A tyrosine sits in a loop of the target, a DsrE family protein from Listeria, between a histidine and a short helix that carries a glutamate. This stretch forms one end of the binding site, which continues across proline-containing loops and onto neighbouring strands. Facing it is an 86-residue minibinder that makes its contacts through two helices.

Target sequence: MNILLHINDAERFPMLRSNIKNLTKAEFDGTITVVANGGAVKKYYEEDERKFLEAFAERVEFIACCNSLAANHLYAEDLPPMIEIVPNGILEVVERQAEGYGYIKV

Starting binder: QKKSRAEIRAIRQADFIYFREAAIKLLSKEFKELGLSQEERNIRFAQASELFRRRMKGGDPPEQLDKALRELPELVARFREERAAQ

A model of the two together, with the target as the first chain:
């Protein structure tokens, strides 16, 4: 079973962190994938989030939308090394759903 | 032997970090030589990342990293050819 956590708003990052921690506590052994769109991509660059991202890098696939980076004037080369980038986060969400991912809007 | 889901995930993550470092190295050289804008740099990184992801989705043999790494310089060469034609 594969779970897709889709986050658009930076202010929802505390809930995203809680969702990931709770899935790990539940010993969920499937894929956990995060797709960040809109302003949520800014959180990948914030120092206070860095420890969380590093702690879960081997468990969680963190993805950033390239269009959202451009809209927020962020450089893809400055992403933390574990963060993947896709051209269009909405298309990535659709493709993952077609692959059978369980969709959760954060 | 069959690998666990956790082992598969760990291998994929290590492969991505390795691929990303190789891509940054090659693309940074190109960015310096071509003077690309922020948007164009991001597009080039997204194209490189897409190459890695396509290899990981394809159902190909376990050597997906090697295939992606071999294709990466070819992708960068195409970027340079496109610029030279302008």
């Amino acid at each position: 079973m594969n779970i897709l956590l889709h986050i658009n708003d930076a202010e929802r990052f505390p809930m995203l962190r809680s969702n990931i921690k709770n899935l790990t506590k539940a010993e969920f052994d499937g894929t956990i994938t995060v797709v960040a769109n809109g302003g949520a991509v800014k959180k990948y660059y914030e120092e206070d989030e860095r420890k969380f991202l590093e702690a879960f890098a081997e468990r969680v696939e963190f993805i950033a939308c390239c269009n959202s980076l451009a809209a927020n004037h962020l450089y893809a080369e400055d992403l933390p090394p574990m963060i993947e980038i896709v051209p269009n986060g909405i298309l990535e969400v659709v493709e993952r759903q077609a692959e059978g991912y369980g969709y959760i809007k954060v | 032997q069959k690998k666990s889901r956790a082992e598969i995930r760990a291998i994929r993550q290590a492969d991505f970090i390795y691929f990303r470092e190789a891509a940054i190295k090659l693309l940074s050289k190109e960015f310096k030589e071509l003077g690309l804008s922020q948007e164009e740099r991001n597009i080039r990184f997204a194209q490189a990342s897409e190459l890695f992801r396509r290899r990981m989705k394809g159902g190909d043999p376990p050597e997906q990293l090697d295939k992606a790494l071999r294709e990466l310089p070819e992708l960068v060469a195409r970027f340079r050819e496109e610029r030279a034609a302008q």

Every structure and outcome here comes from computation, so effects on binding are predicted and have not been measured. Each design applies mutations to the binder and is compared with the running best, which at first is the starting sequence.

## Design 1: R41H

Q: What happens when R41H puts histidine on the binder's second helix?

A: The design performs about the same as the running best in silico. Arg41 forms a salt bridge with the target's Glu77, and histidine replaces it with a hydrogen bond to the same residue. The binder's Ser28 also gains a hydrogen bond to Glu77, so polar contacts may be enough here. Arginine stays.

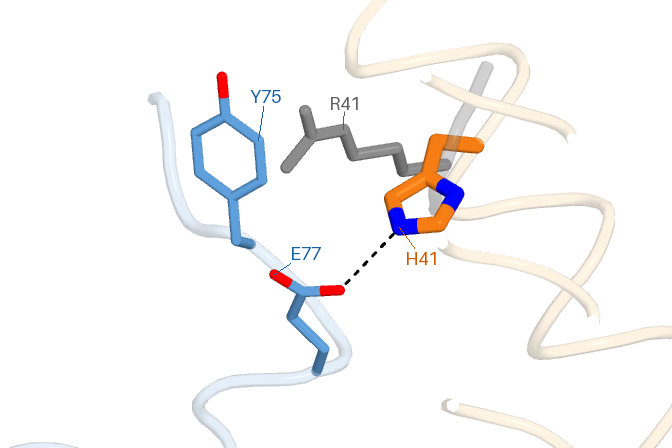
R41H near the target's Tyr75 and Glu77, with the old side chain in gray, the new one in orange and target residues in blue. Each close-up shows one of several predicted models, with close polar atoms joined by dashes; the text goes by what most predictions agree on, which may be fewer bonds.

## Design 2: N42H and A46E

Q: How do N42H and A46E, a turn apart on the second helix, fare together?

A: They underperform in silico and are dropped. Asn42 normally hydrogen bonds to the backbone of the target's Leu74 and Ala76, while Ala46 rests against its Cys66 and Pro87. The mutant cannot be placed reliably. A bulkier ring or a charge on a nonpolar surface could each be responsible.

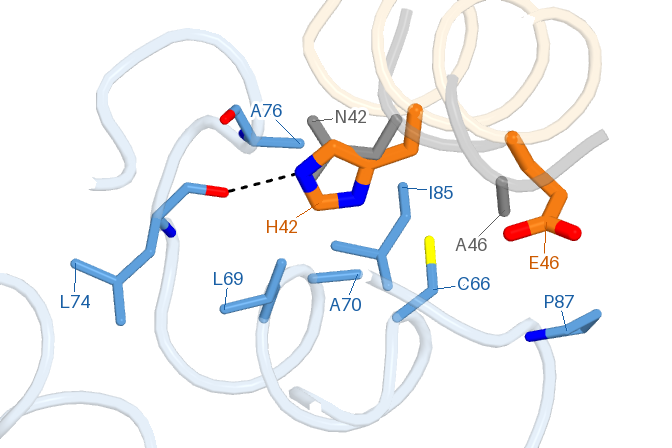
N42H and A46E among the target's Cys66, Leu74, Ala76 and Pro87.

## Design 3: R20Q and K57D

Q: What comes of combining R20Q on the first helix with K57D on the second?

A: In silico, the pair underperforms by a wide margin and is discarded. Arg20 donates hydrogen bonds to the backbone of the target's Glu77 and Leu79 and lies against Pro81. Lys57 only grazes the target's Glu95 and Glu99. No dependable binding geometry emerges. Glutamine may be too short to stand in for arginine, but aspartate near those glutamates could also hurt.

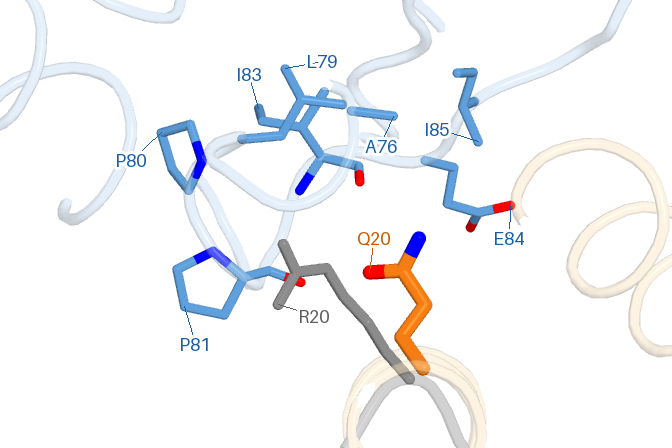
R20Q, laid onto the earlier design's pose, near the target's Leu79, Pro80 and Pro81.

## Design 4: Q38F and R53Y

Q: What do aromatic rings do on the second helix, with Q38F and R53Y?

A: This design underperforms the running best in silico, and neither mutation is kept. Gln38 hydrogen bonds to the backbone of the target's His73 and leans on Tyr75. Arg53 pairs with the target's Glu84 and bonds to the backbone of Ile85. The mutant's placement is uncertain, though giving up these polar contacts is a plausible cause.

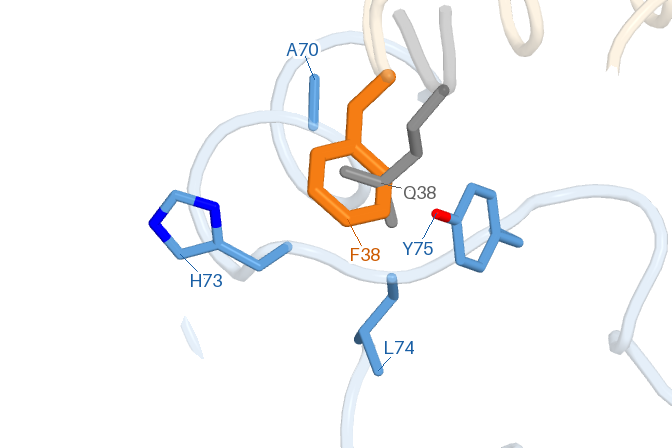
Q38F beside the target's His73, Leu74 and Tyr75.

## Design 5: F45W and A46L

Q: How does the binder respond to larger hydrophobic residues, F45W and A46L?

A: It outperforms the running best in silico, and both mutations are carried forward. Phe45 touches the target's Ala76 and Glu77; tryptophan keeps Ala76, while the binder's Phe31 picks up Glu77. Where Ala46 meets the target's Cys66 and Pro87, leucine spreads over Ile85, Val86 and Pro87. Fuller burial of this nonpolar patch probably helps, although the credit belongs to the pair.

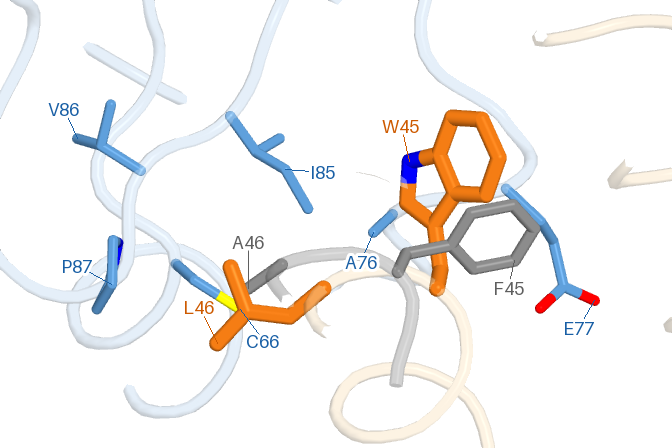
F45W and A46L with the target's Cys66, Ala76, Ile85, Val86 and Pro87.

## Design 6: R20F and W45I

Q: What follows when R20F is paired with W45I?

A: The combination underperforms badly in silico and is set aside. The modelled complex is too uncertain to give new contacts. Phenylalanine cannot make the hydrogen bonds that Arg20 offers the target's backbone, and isoleucine is much smaller than the tryptophan resting on the target's Ala76. Either loss could matter.

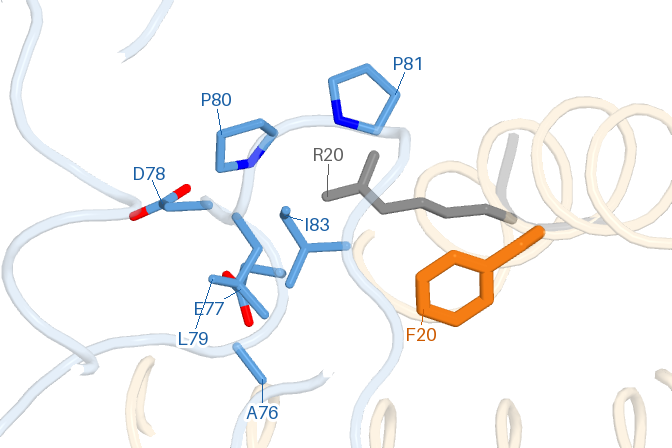
R20F, superimposed on the earlier design's pose, near the target's Glu77, Leu79 and Pro81.

## Design 7: S28K

Q: Does S28K, a positive charge on the first helix, make a difference?

A: It is level with the running best in silico, so serine remains. Ser28 has no consistent partner, whereas lysine reaches far enough to lie against the target's Glu77. No salt bridge appears, which may be why the added contact counts for little.

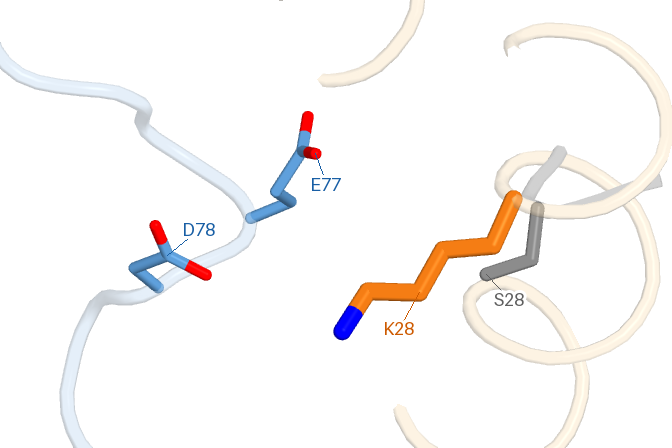
S28K near the target's Glu77 and Asp78.

## Design 8: N42D

Q: What is the effect of N42D, which keeps the shape and changes the chemistry?

A: Aspartate underperforms asparagine in silico and is not kept. The hydrogen bonds to the backbone of the target's Leu74 and Ala76 fade to glancing contact, and the binder's Gln38 loses its bond to the target's His73. An amide can both donate and accept hydrogen bonds, while a carboxylate only accepts. With the earlier histidine variant, this suggests that the loop suits a compact amide.

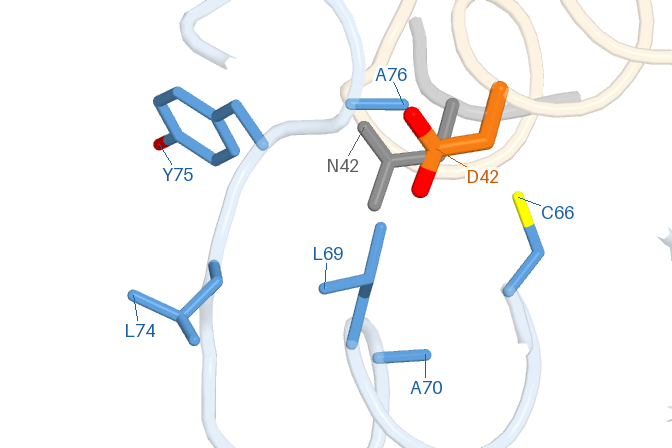
N42D beside the target's Leu74, Tyr75 and Ala76.

## Design 9: F31M and R53F

Q: Where do F31M and R53F leave the binder?

A: Together they underperform heavily in silico, and both are dropped. Methionine only brushes the target's Glu77, where Phe31 sits firmly. Phenylalanine at position 53 touches the target's Glu84 but gives up arginine's salt bridges to Glu84 and Glu92. The binder's Arg12 loses Glu84 too. These acids seem to favor positive partners, though the methionine may share the blame.

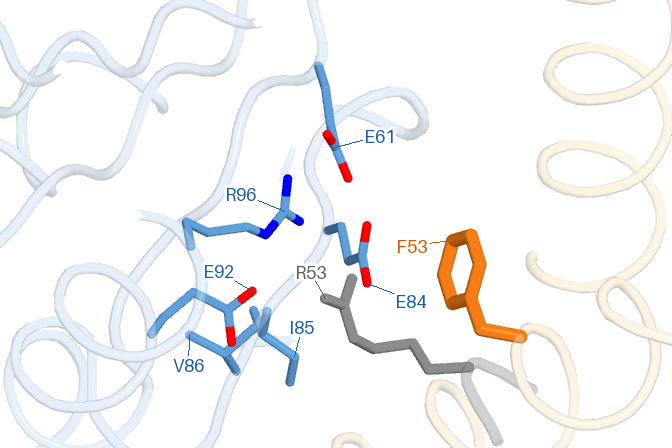
R53F among the target's Glu61, Glu84, Glu92 and Arg96.

## Design 10: R20W

Q: How does R20W do as a single mutation?

A: It underperforms in silico, so arginine is retained. Tryptophan still lies against the target's Pro81, but the hydrogen bonds to the backbone of Glu77 and Leu79 vanish. Packing alone appears insufficient. A need for arginine's long, charged hydrogen bond donor would also fit the glutamine and phenylalanine variants.

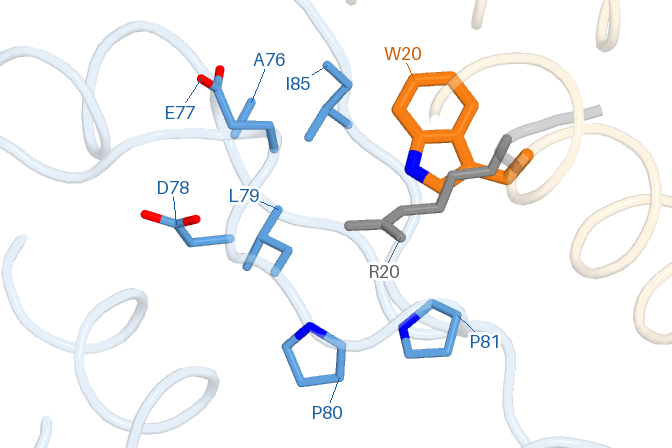
R20W with the target's Glu77, Leu79 and Pro81.

## Design 11: E50S

Q: What changes when E50S trims a side chain on the second helix?

A: In silico, the result is about even, and the mutation is left behind. Glu50 only skims the target's Pro87, and serine has no lasting contact, so there seems little to lose. A new hydrogen bond from the binder's Arg5 to the backbone of the target's Met1 brings no evident net gain.

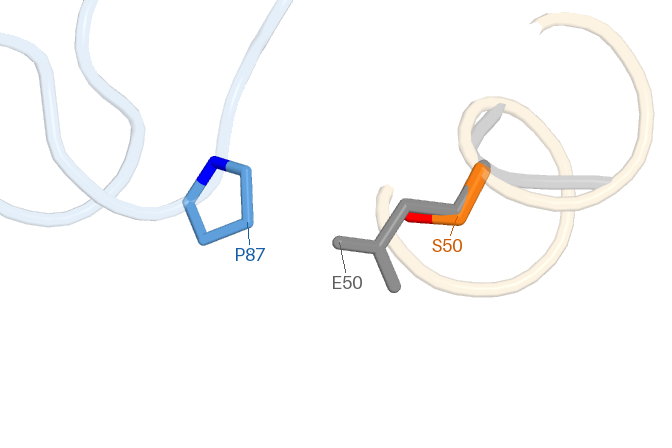
E50S near the target's Pro87.

## Design 12: Q13K

Q: What does Q13K do on the first helix?

A: Lysine outperforms glutamine in silico and joins the running best. Gln13 hydrogen bonds to the backbone of the target's Ala57 and touches Glu58 and Met82. Lysine keeps the Ala57 bond and adds one to the Met82 backbone, while the binder's Arg9 gains one to the target's Asp29. Backbone carbonyls carry partial negative charge, so an ammonium group probably suits this spot.

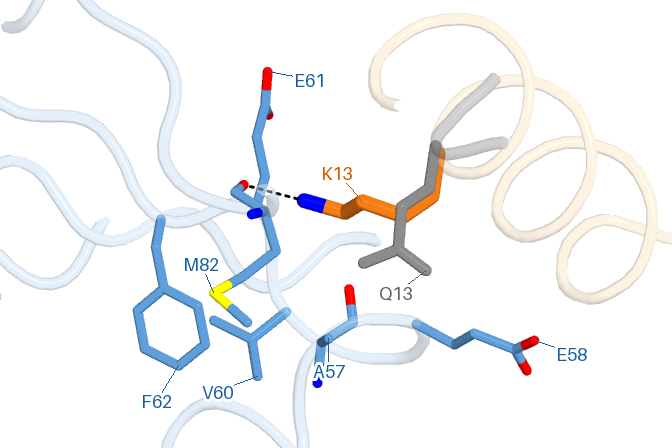
Q13K among the target's Ala57, Glu58, Val60 and Met82.

## Design 13: R9D

Q: How does a charge reversal on the first helix, R9D, turn out?

A: This design outperforms the running best in silico and takes its place. Arg9 bonds to the backbone of the target's Asp29 but sits near its similarly charged Arg59. Aspartate instead hydrogen bonds to the target's Thr31. The binder's Ala6 now meets Arg59, and its Arg12 gains a salt bridge to the target's Glu61, although Lys13 loses its Met82 hydrogen bond. Relief of repulsion may let the helix settle better.

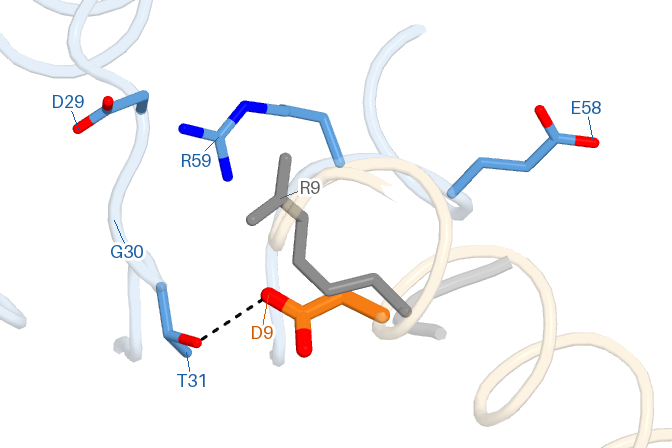
R9D near the target's Asp29, Thr31 and Arg59.

## Design 14: Q38H

Q: What about Q38H, next to the target's tyrosine loop?

A: Histidine underperforms in silico, and glutamine stays. The backbone hydrogen bond to the target's His73 gives way to bonds with Leu74 and Tyr75. Meanwhile the binder's Asn42 loses contact with Tyr75, and its Arg53 loses a salt bridge to the target's Glu61. The contacts do not fully explain the result, but this loop may fit a flexible amide better than either ring tried.

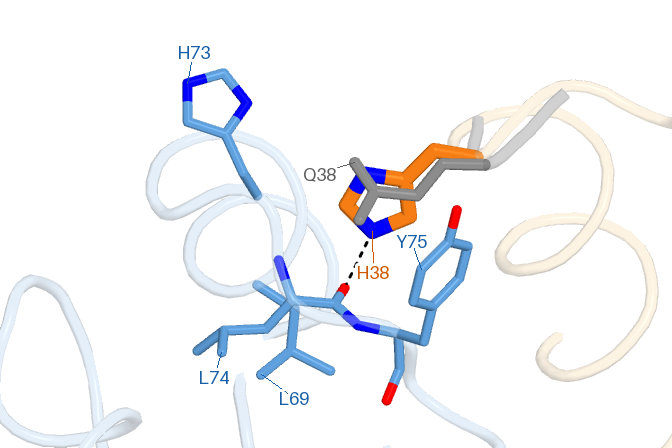
Q38H beside the target's His73, Leu74 and Tyr75.

## Design 15: F31H and R41Y

Q: How do F31H and R41Y fare around the target's Glu77?

A: The pair underperforms sharply in silico and is discarded. Histidine gives up the contact Phe31 makes with Glu77 and merely grazes the target's Tyr75. Tyrosine at position 41 touches Glu77 without arginine's salt bridge, and the binder's Asp9 loses the target's Thr31. Since R41H was tolerated, the missing salt bridge alone seems an incomplete explanation; losing a hydrogen bonding partner for Glu77 along with Phe31 may matter more.

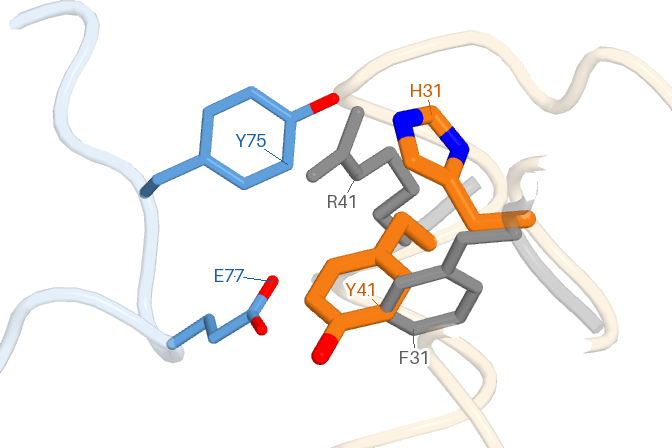
F31H and R41Y with the target's Tyr75 and Glu77.

## Design 16: E50Q

Q: Does removing a charge with E50Q matter?

A: The design matches the running best in silico and is not adopted. Glutamate and glutamine both rest on the target's Pro87. As with serine earlier, the position appears indifferent to losing its charge.

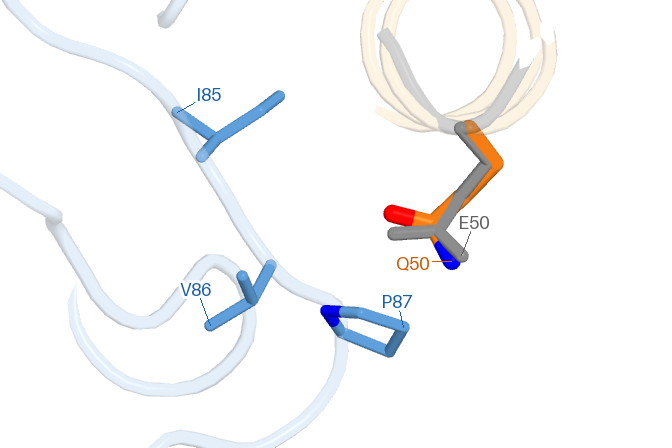
E50Q near the target's Ile85, Val86 and Pro87.

## Design 17: R5I

Q: What happens with R5I, near the start of the first helix?

A: There is no appreciable change in silico, and arginine remains. Both side chains lie against the target's Gly30 and Thr31, suggesting that this contact needs no charge.

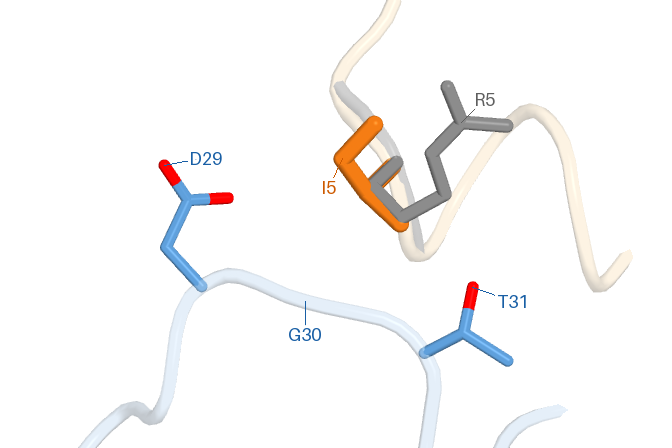
R5I near the target's Asp29, Gly30 and Thr31.

## What the target wants

The overall best is design 13, which carries R9D, Q13K, F45W and A46L. It outperforms the starting binder by a large margin in silico, with a confidently predicted interface.

Its sequence: QKKSRAEIDAIRKADFIYFREAAIKLLSKEFKELGLSQEERNIRWLQASELFRRRMKGGDPPEQLDKALRELPELVARFREERAAQ

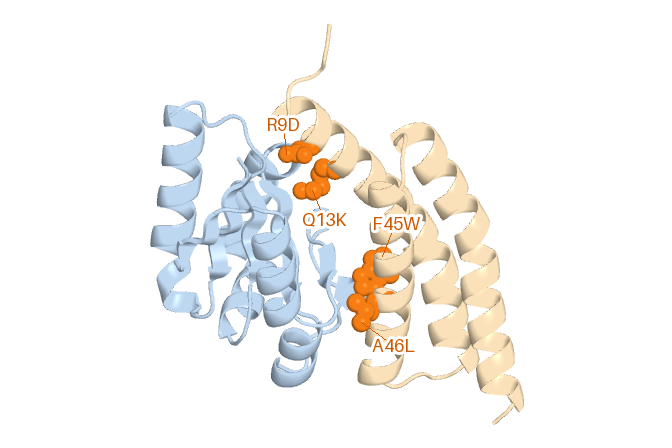
The whole final complex, with the target in pale blue, the binder in pale orange and side chains that differ from the start as orange spheres.

The predictions favor a binder that hydrogen bonds to the target's exposed backbone. That means amides at binder positions 38 and 42 for the stretch from His73 to Ala76, arginine at 20 for Glu77 and Leu79, and lysine at 13 for Ala57 and Val60. They also favor tryptophan at 45 together with leucine at 46, covering the target's Ala76, Cys66 and Ile85 through Pro87.

Charge is best matched locally. The binder's Arg12 and Arg53 pair with the target's Glu61 and Glu84, while aspartate is preferred to arginine at position 9, near the target's Thr31 and Arg59. The target's Glu77 appears well served by the binder's Phe31 and by arginine or histidine at 41. Binder positions 5, 28 and 50 tolerate the substitutions tried.

The predictions argue against tryptophan at binder position 20, histidine at 38 and aspartate at 42. On evidence from paired mutations only, they also discourage aromatic rings at 53 and replacing Phe31.